Mutating a minibinder against a secreted protein from Paracoccaceae

The target was a secreted protein from Paracoccaceae, or possibly one domain of it: MRIAALIALVASPALGADDRPLSAEAFAALTTGRTITYSSGGIYYGTEQYLPGRRVIWTFGDYCQEGRWDARDDMICFTYEDDEAPSCWIFRRRADGLAAWDDDDPEGEPLVSTYQSRAPMACGPEVGV

The starting binder was: QPPKPGRSEERKELRAEFKAAYREARELKKSNPSDPSEEQVEEAQQALEEARQRLRQFLREARQR

All structures and effects on binding described here came from computation, and none was measured experimentally.

1. The first variant put lysine in place of the binder's Arg23, which formed salt bridges with the target's Asp102 and Asp105. The mutation was predicted to be harmless, and the starting design remained the baseline. Lysine paired only with Asp105, suggesting that a positive charge here could suffice without arginine's full set of contacts.

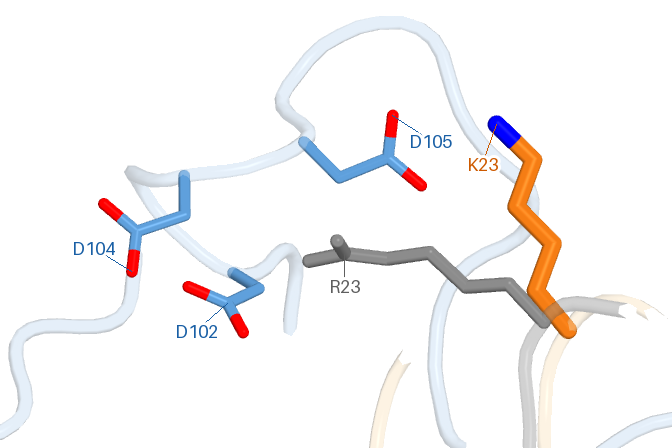
Lysine (orange) in place of binder Arg23 (gray), with target Asp102, Asp104 and Asp105 in blue. Here and below, any dashes link polar atoms that lie close in one sampled model; a bond that most other predictions lack is treated as absent in the text.

2. Next came leucine in place of Tyr22, a first-helix residue that lay against target Ser40, Ile43, Tyr45 and Leu111 and hydrogen-bonded to the backbone of Ser40 and Ile43. The modelled interaction got much weaker, and the variant was dropped. No reliable bound arrangement emerged, but losing both the aromatic ring and its hydroxyl was a plausible cause.

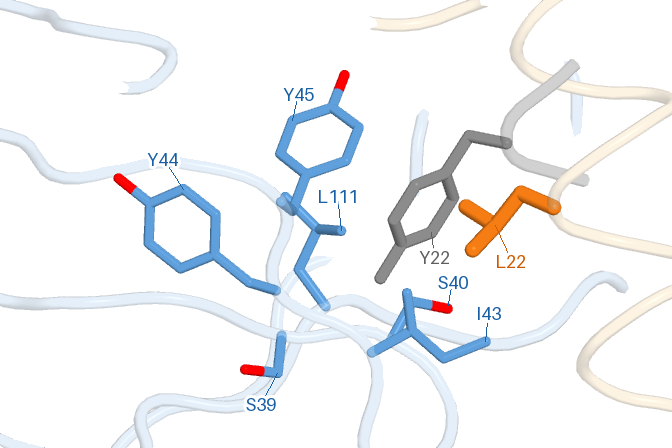
Leucine in place of binder Tyr22, with target Ser40, Ile43, Tyr45 and Leu111.

3. On the binder's second helix, asparagine went in place of Arg56, which touched target Tyr63 and formed a salt bridge with Asp62. This was predicted to be helpful and became the baseline. Asparagine simply rested against Asp62. The contacts did not explain the gain, though they suggested that the salt bridge had been dispensable.

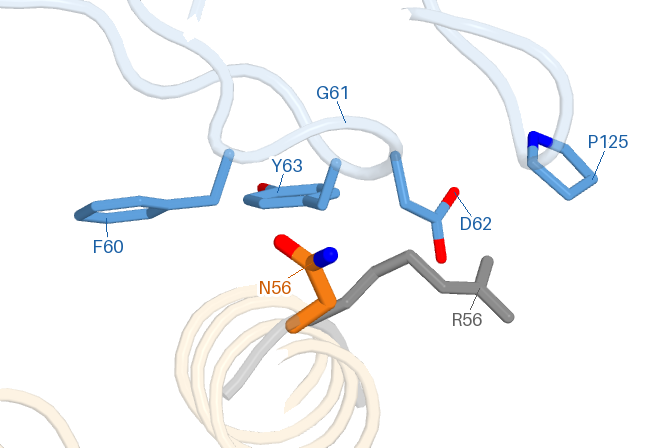
Asparagine in place of binder Arg56, with target Phe60, Gly61, Asp62 and Tyr63.

4. Isoleucine was tried in place of Tyr22, whose contacts now also included target Tyr44. The prediction was strongly harmful, so the baseline stood. Isoleucine reached target Ser40, Ile43 and Tyr45, but lost Tyr44, Leu111 and the backbone hydrogen bonds. A shorter, nonpolar side chain apparently could do only part of tyrosine's job.

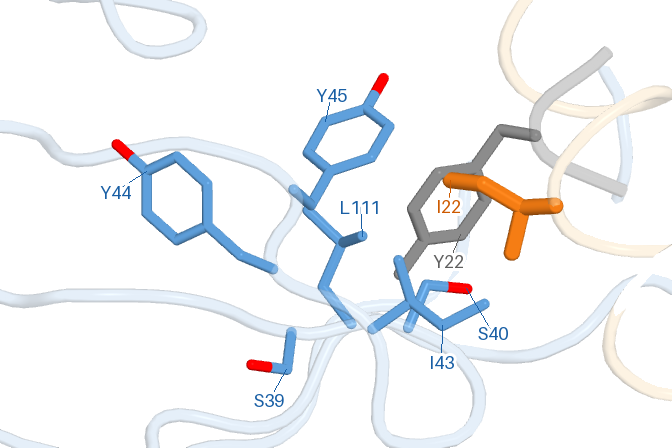
Isoleucine in place of binder Tyr22, with target Ser40, Ile43, Tyr44, Tyr45 and Leu111.

5. This variant combined threonine in place of Pro3, valine in place of Arg26 and lysine in place of Arg63. Pro3 had no lasting contact, Arg26 hydrogen-bonded to target Ser40 and the Glu109 backbone, and Arg63 touched target Tyr63 and paired with Glu81. The modelled interaction got stronger, and all three mutations entered the baseline. Val26 packed against target Ser40, Ile43 and Glu109, Lys63 kept only the Tyr63 contact, and Thr3 stayed unengaged. Binder Arg11 also gained a salt bridge to target Asp82. Nonpolar contact between valine and Ile43 may have helped, but no mutation was tested alone.

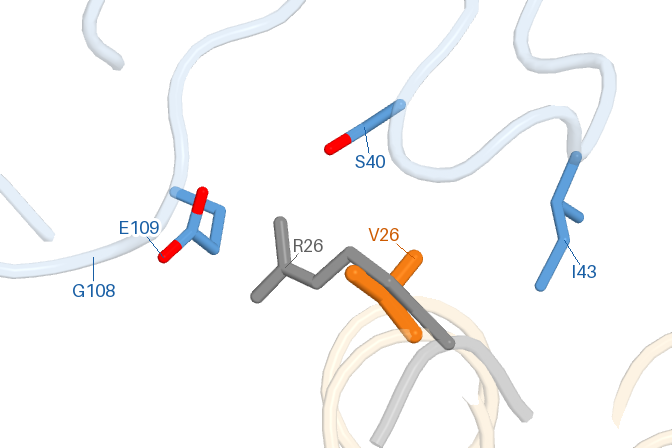
Valine in place of binder Arg26, with target Ser40, Ile43 and Glu109.

6. Lysine in place of Arg15, leucine in place of Tyr22 and glutamine in place of Leu59 came together. On the target, Arg15 paired with Asp83, Tyr22 bonded to the Ser40 and Ile43 backbone, and Leu59 touched Phe60 and Gln65. The set was predicted to be very harmful and was discarded. Lys15 lay against Phe60, Leu22 lacked the hydrogen bonds, and Gln59 retained only Gln65. Earlier results made the missing tyrosine the leading suspect.

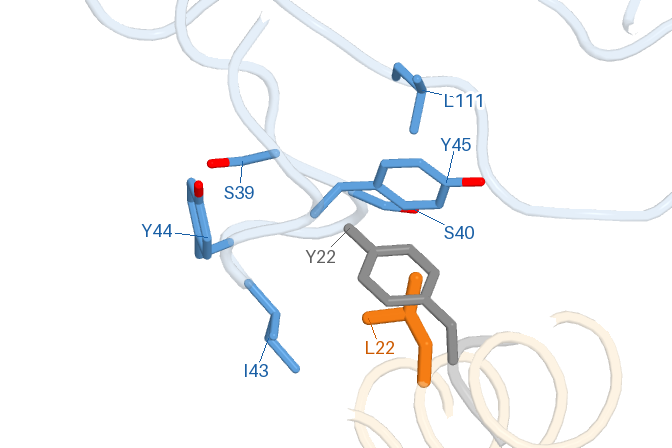
Leucine in place of binder Tyr22, with target Ser40, Ile43, Tyr44 and Tyr45.

7. Methionine went in place of Arg52, which hydrogen-bonded to the target backbone at Tyr44, Tyr45 and Phe60. The modelled interaction was essentially unchanged, and the baseline kept arginine. Methionine only grazed Tyr44 and Phe60, so those hydrogen bonds perhaps gave little net benefit, as can happen when polar groups must shed water to meet.

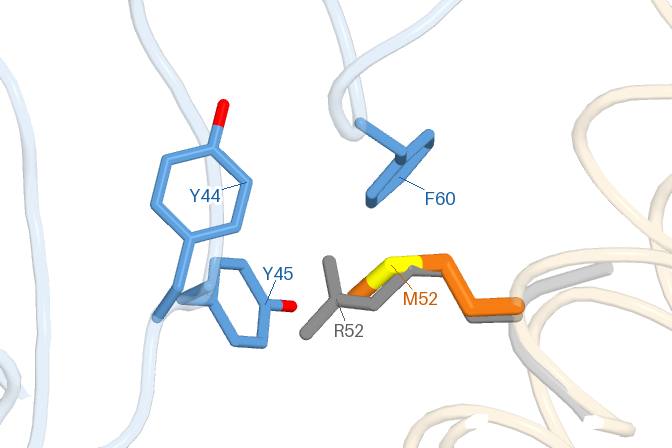
Methionine in place of binder Arg52, with target Tyr44, Tyr45 and Phe60.

8. Glutamate was put in place of Gln45, which just brushed target Ile43. It was predicted to be harmless but was not adopted. Glutamate made equally little contact, probably explaining the tolerance, although binder Lys29 lost its hydrogen bond to the backbone of target Gly41.

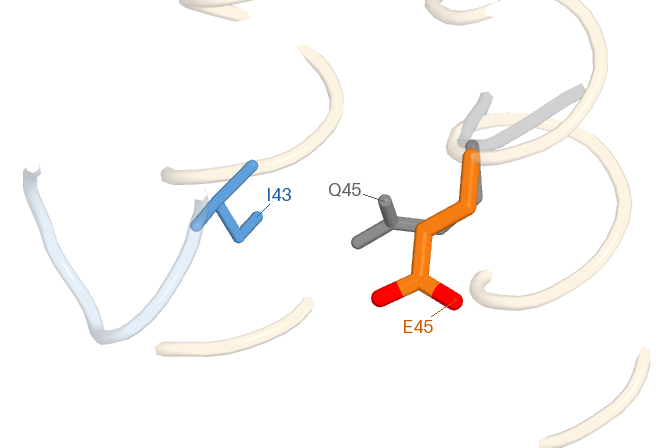
Glutamate in place of binder Gln45, with target Ile43.

9. Leucine in place of Tyr22 returned alone, now on the baseline containing Val26, where tyrosine still bonded to the target's Ser40 and Ile43 backbone. The modelled interaction got weaker, and tyrosine stayed. Leucine gave up those bonds and the contacts with target Tyr44 and Leu111, while binder Lys19 lost its salt bridge to target Asp104. The penalty was smaller than in the starting design, but probably had the same origin.

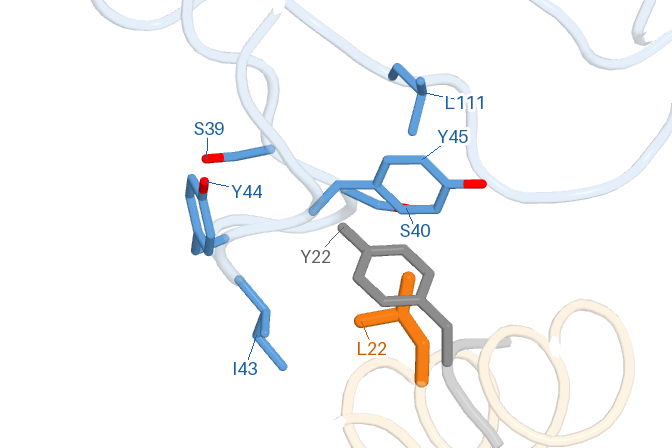
Leucine in place of binder Tyr22, with target Ser40, Ile43, Tyr44 and Leu111.

10. The next variant had tyrosine in place of Phe18, arginine in place of Lys30 and isoleucine in place of Arg65. Phe18 sat against target Tyr45 and Phe60, Lys30 paired with target Glu109, and Arg65 had no stable partner. The combination was predicted to be harmful and was set aside. Tyr18 added a hydrogen bond to the Tyr45 backbone, Arg30 kept the salt bridge, and Ile65 remained free, but binder Arg52 lost its hold on target Tyr44. The new hydroxyl may have disturbed its surroundings, though its effect was not isolated.

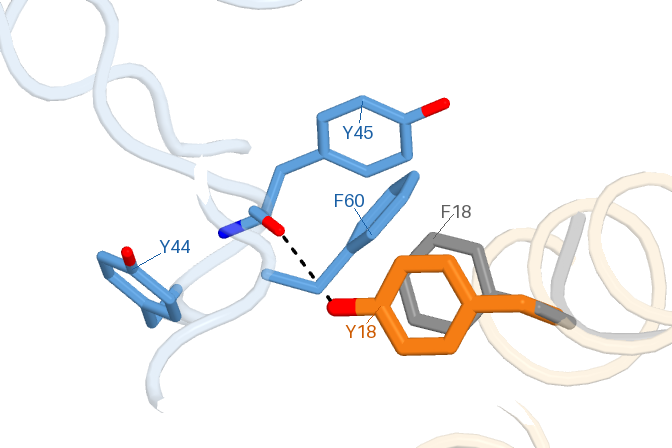
Tyrosine in place of binder Phe18, with target Tyr44, Tyr45 and Phe60.

11. Tyrosine in place of Arg11 accompanied tyrosine in place of Leu55 and aspartate in place of Asn56. On the target, Arg11 paired with Asp82 and touched Asp83, Leu55 met Phe60, and Asn56 met Asp62. The modelled interaction weakened, leaving the baseline as it was. Tyr11 only skimmed target Gln65 and Asp83, Tyr55 still met Phe60, and Asp56 touched target Tyr63 while sitting close to the negative Asp62. Charge repulsion and the lost salt bridge could both have contributed.

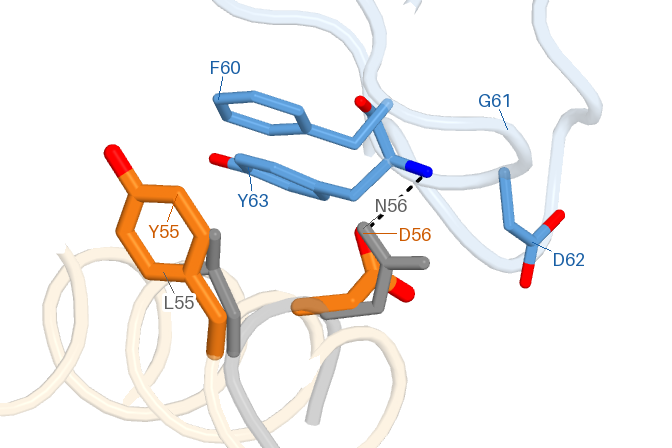
Aspartate in place of binder Asn56 and tyrosine in place of Leu55, with target Phe60, Asp62 and Tyr63.

12. Leucine in place of Tyr22 was joined by phenylalanine in place of Leu59 and glutamine in place of Arg65. Tyr22 occupied its site around target Ile43, Leu59 touched target Phe60 and Gln65, and Arg65 was unengaged. Predicted to be harmful, the variant was not kept. Phe59 added contact with target Tyr63 and Gln65 of the binder found no partner, while Leu22 again lacked the backbone hydrogen bonds. Any benefit from the new ring seemed too small to offset losing tyrosine.

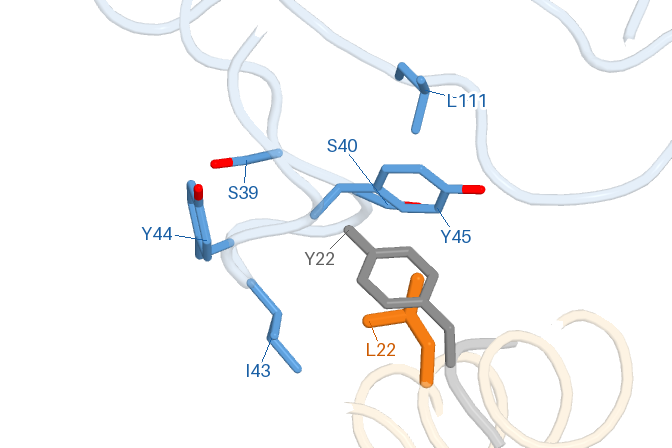
Leucine in place of binder Tyr22, with target Ser40, Ile43, Tyr45 and Leu111.

13. Methionine was tried in place of Arg65, the binder's terminal residue, which made no persistent target contact. The mutation was predicted to be harmless, and the baseline did not change. Methionine was similarly detached, which likely explained the indifference.

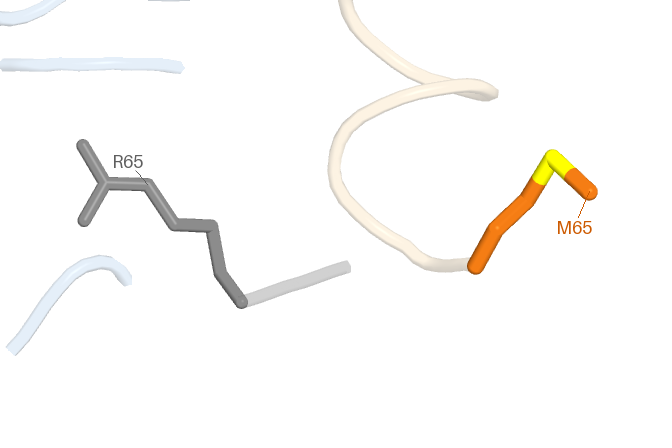
Methionine in place of binder Arg65, with the old binder overlaid on the new pose and no target residue near enough to draw.

14. Leucine went in place of Ala25, a first-helix residue that scarcely reached target Ile43. The modelled interaction got stronger, making this the baseline. Leucine packed against Ile43, probably covering hydrophobic surface that alanine was too small to shield. The gain came despite binder Lys29 losing its hydrogen bond to target Gly41.

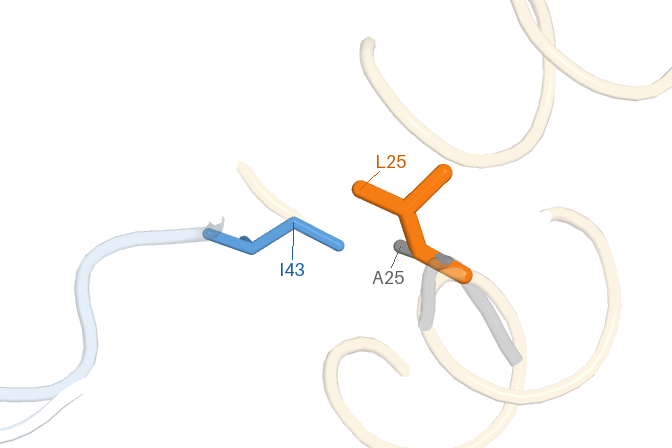
Leucine in place of binder Ala25, with target Ile43.

15. Valine was put in place of Ala62, a second-helix residue without consistent target contact. The predicted effect was neutral, and alanine was retained. Valine did not engage the target either, and a new hydrogen bond from binder Arg11 to target Gln65 brought no evident benefit.

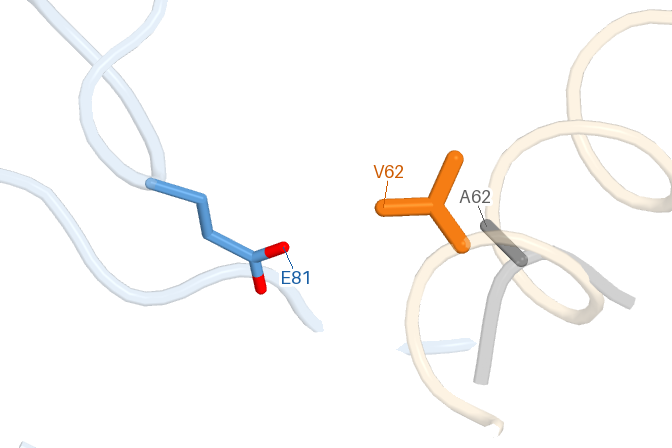
Valine in place of binder Ala62, with target Glu81.

16. This variant carried leucine in place of Arg11, lysine in place of Arg15 and arginine in place of Tyr22. Arg11 and Arg15 paired with target Asp82 and Asp83 respectively, while Tyr22 bonded to the backbone of target Ser40 and Ile43. The modelled interaction became far weaker, and the baseline held. Leu11 kept packing but lost the salt bridge, and Lys15 still paired with Asp83. Arg22 hydrogen-bonded to Ser40 and touched target Tyr45, but lost Ile43, Tyr44 and Leu111. A flexible, charged side chain probably suited this largely hydrophobic site poorly, although the other mutations may have contributed.

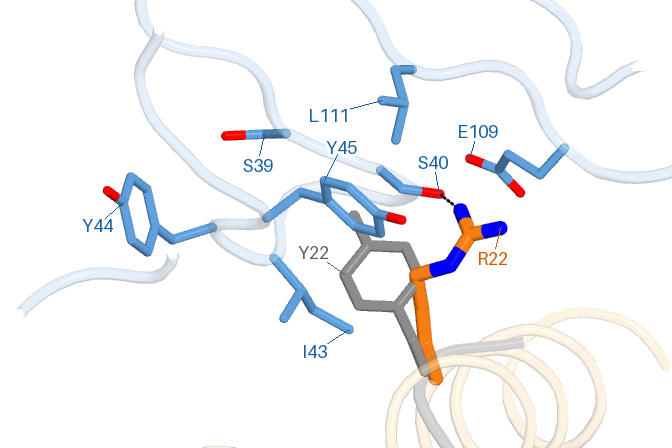
Arginine in place of binder Tyr22, with target Ser40, Ile43, Tyr45, Glu109 and Leu111.

17. Lysine in place of Arg15 was then tested alone, removing an arginine that touched target Phe60 and paired with Asp83. It was predicted to be helpful and joined the baseline. Lysine formed a salt bridge with target Glu84 instead, perhaps a better fit to this acidic loop. Both earlier variants containing it had also lost binder Tyr22, which could have masked a benefit.

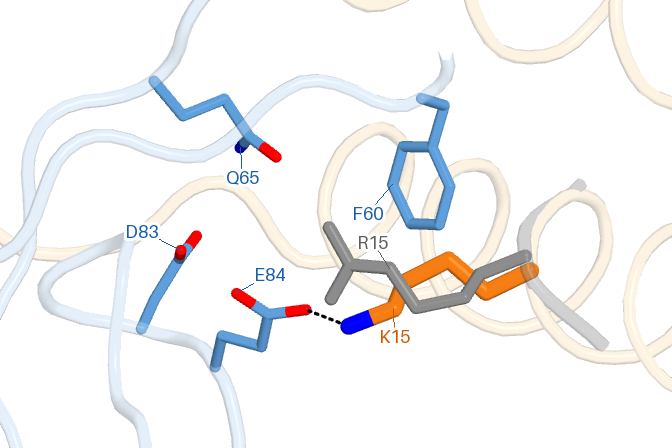
Lysine in place of binder Arg15, with target Phe60, Gln65, Asp83 and Glu84.

That variant was the best overall, with a confidently modelled interface and a predicted interaction far stronger than at the start. It carried Thr3, Lys15, Leu25, Val26, Asn56 and Lys63, giving this sequence: QPTKPGRSEERKELKAEFKAAYRELVELKKSNPSDPSEEQVEEAQQALEEARQRLNQFLREAKQR

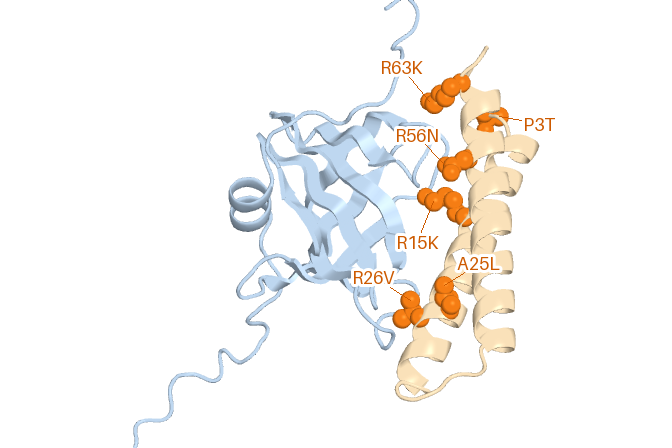
The final complex, with the target pale blue, the binder pale orange and side chains that differ from the start as orange spheres.

Above all, the predictions favored tyrosine at binder position 22, packed among target Ser40, Ile43, Tyr44, Tyr45 and Leu111 and hydrogen-bonded to the backbone. Around it they favored nonpolar side chains: leucine at 25 against target Ile43, alongside valine at 26, whose own effect was never separated. Binder Phe18, Leu55 and Leu59 covered target Phe60, though they were only varied in combinations.

Positive side chains suited the target's acidic residues. In the final model, binder Arg11 and Lys15 paired with target Asp83 and Glu84, binder Lys19 and Arg23 with the target's Asp102, Asp104 and Asp105 cluster, and binder Lys30 with target Glu109. Position 56 was an exception, where neutral asparagine was preferred to arginine beside target Asp62. Binder positions 45, 52, 62 and 65 tolerated the single mutations tried without predicted gain.

The predictions argued most clearly against replacing binder Tyr22 with an aliphatic residue. With less certainty, since these mutations came in groups, they also disfavored arginine at 22, tyrosine at 18, a negative charge at 56 and removal of the positive charge at 11.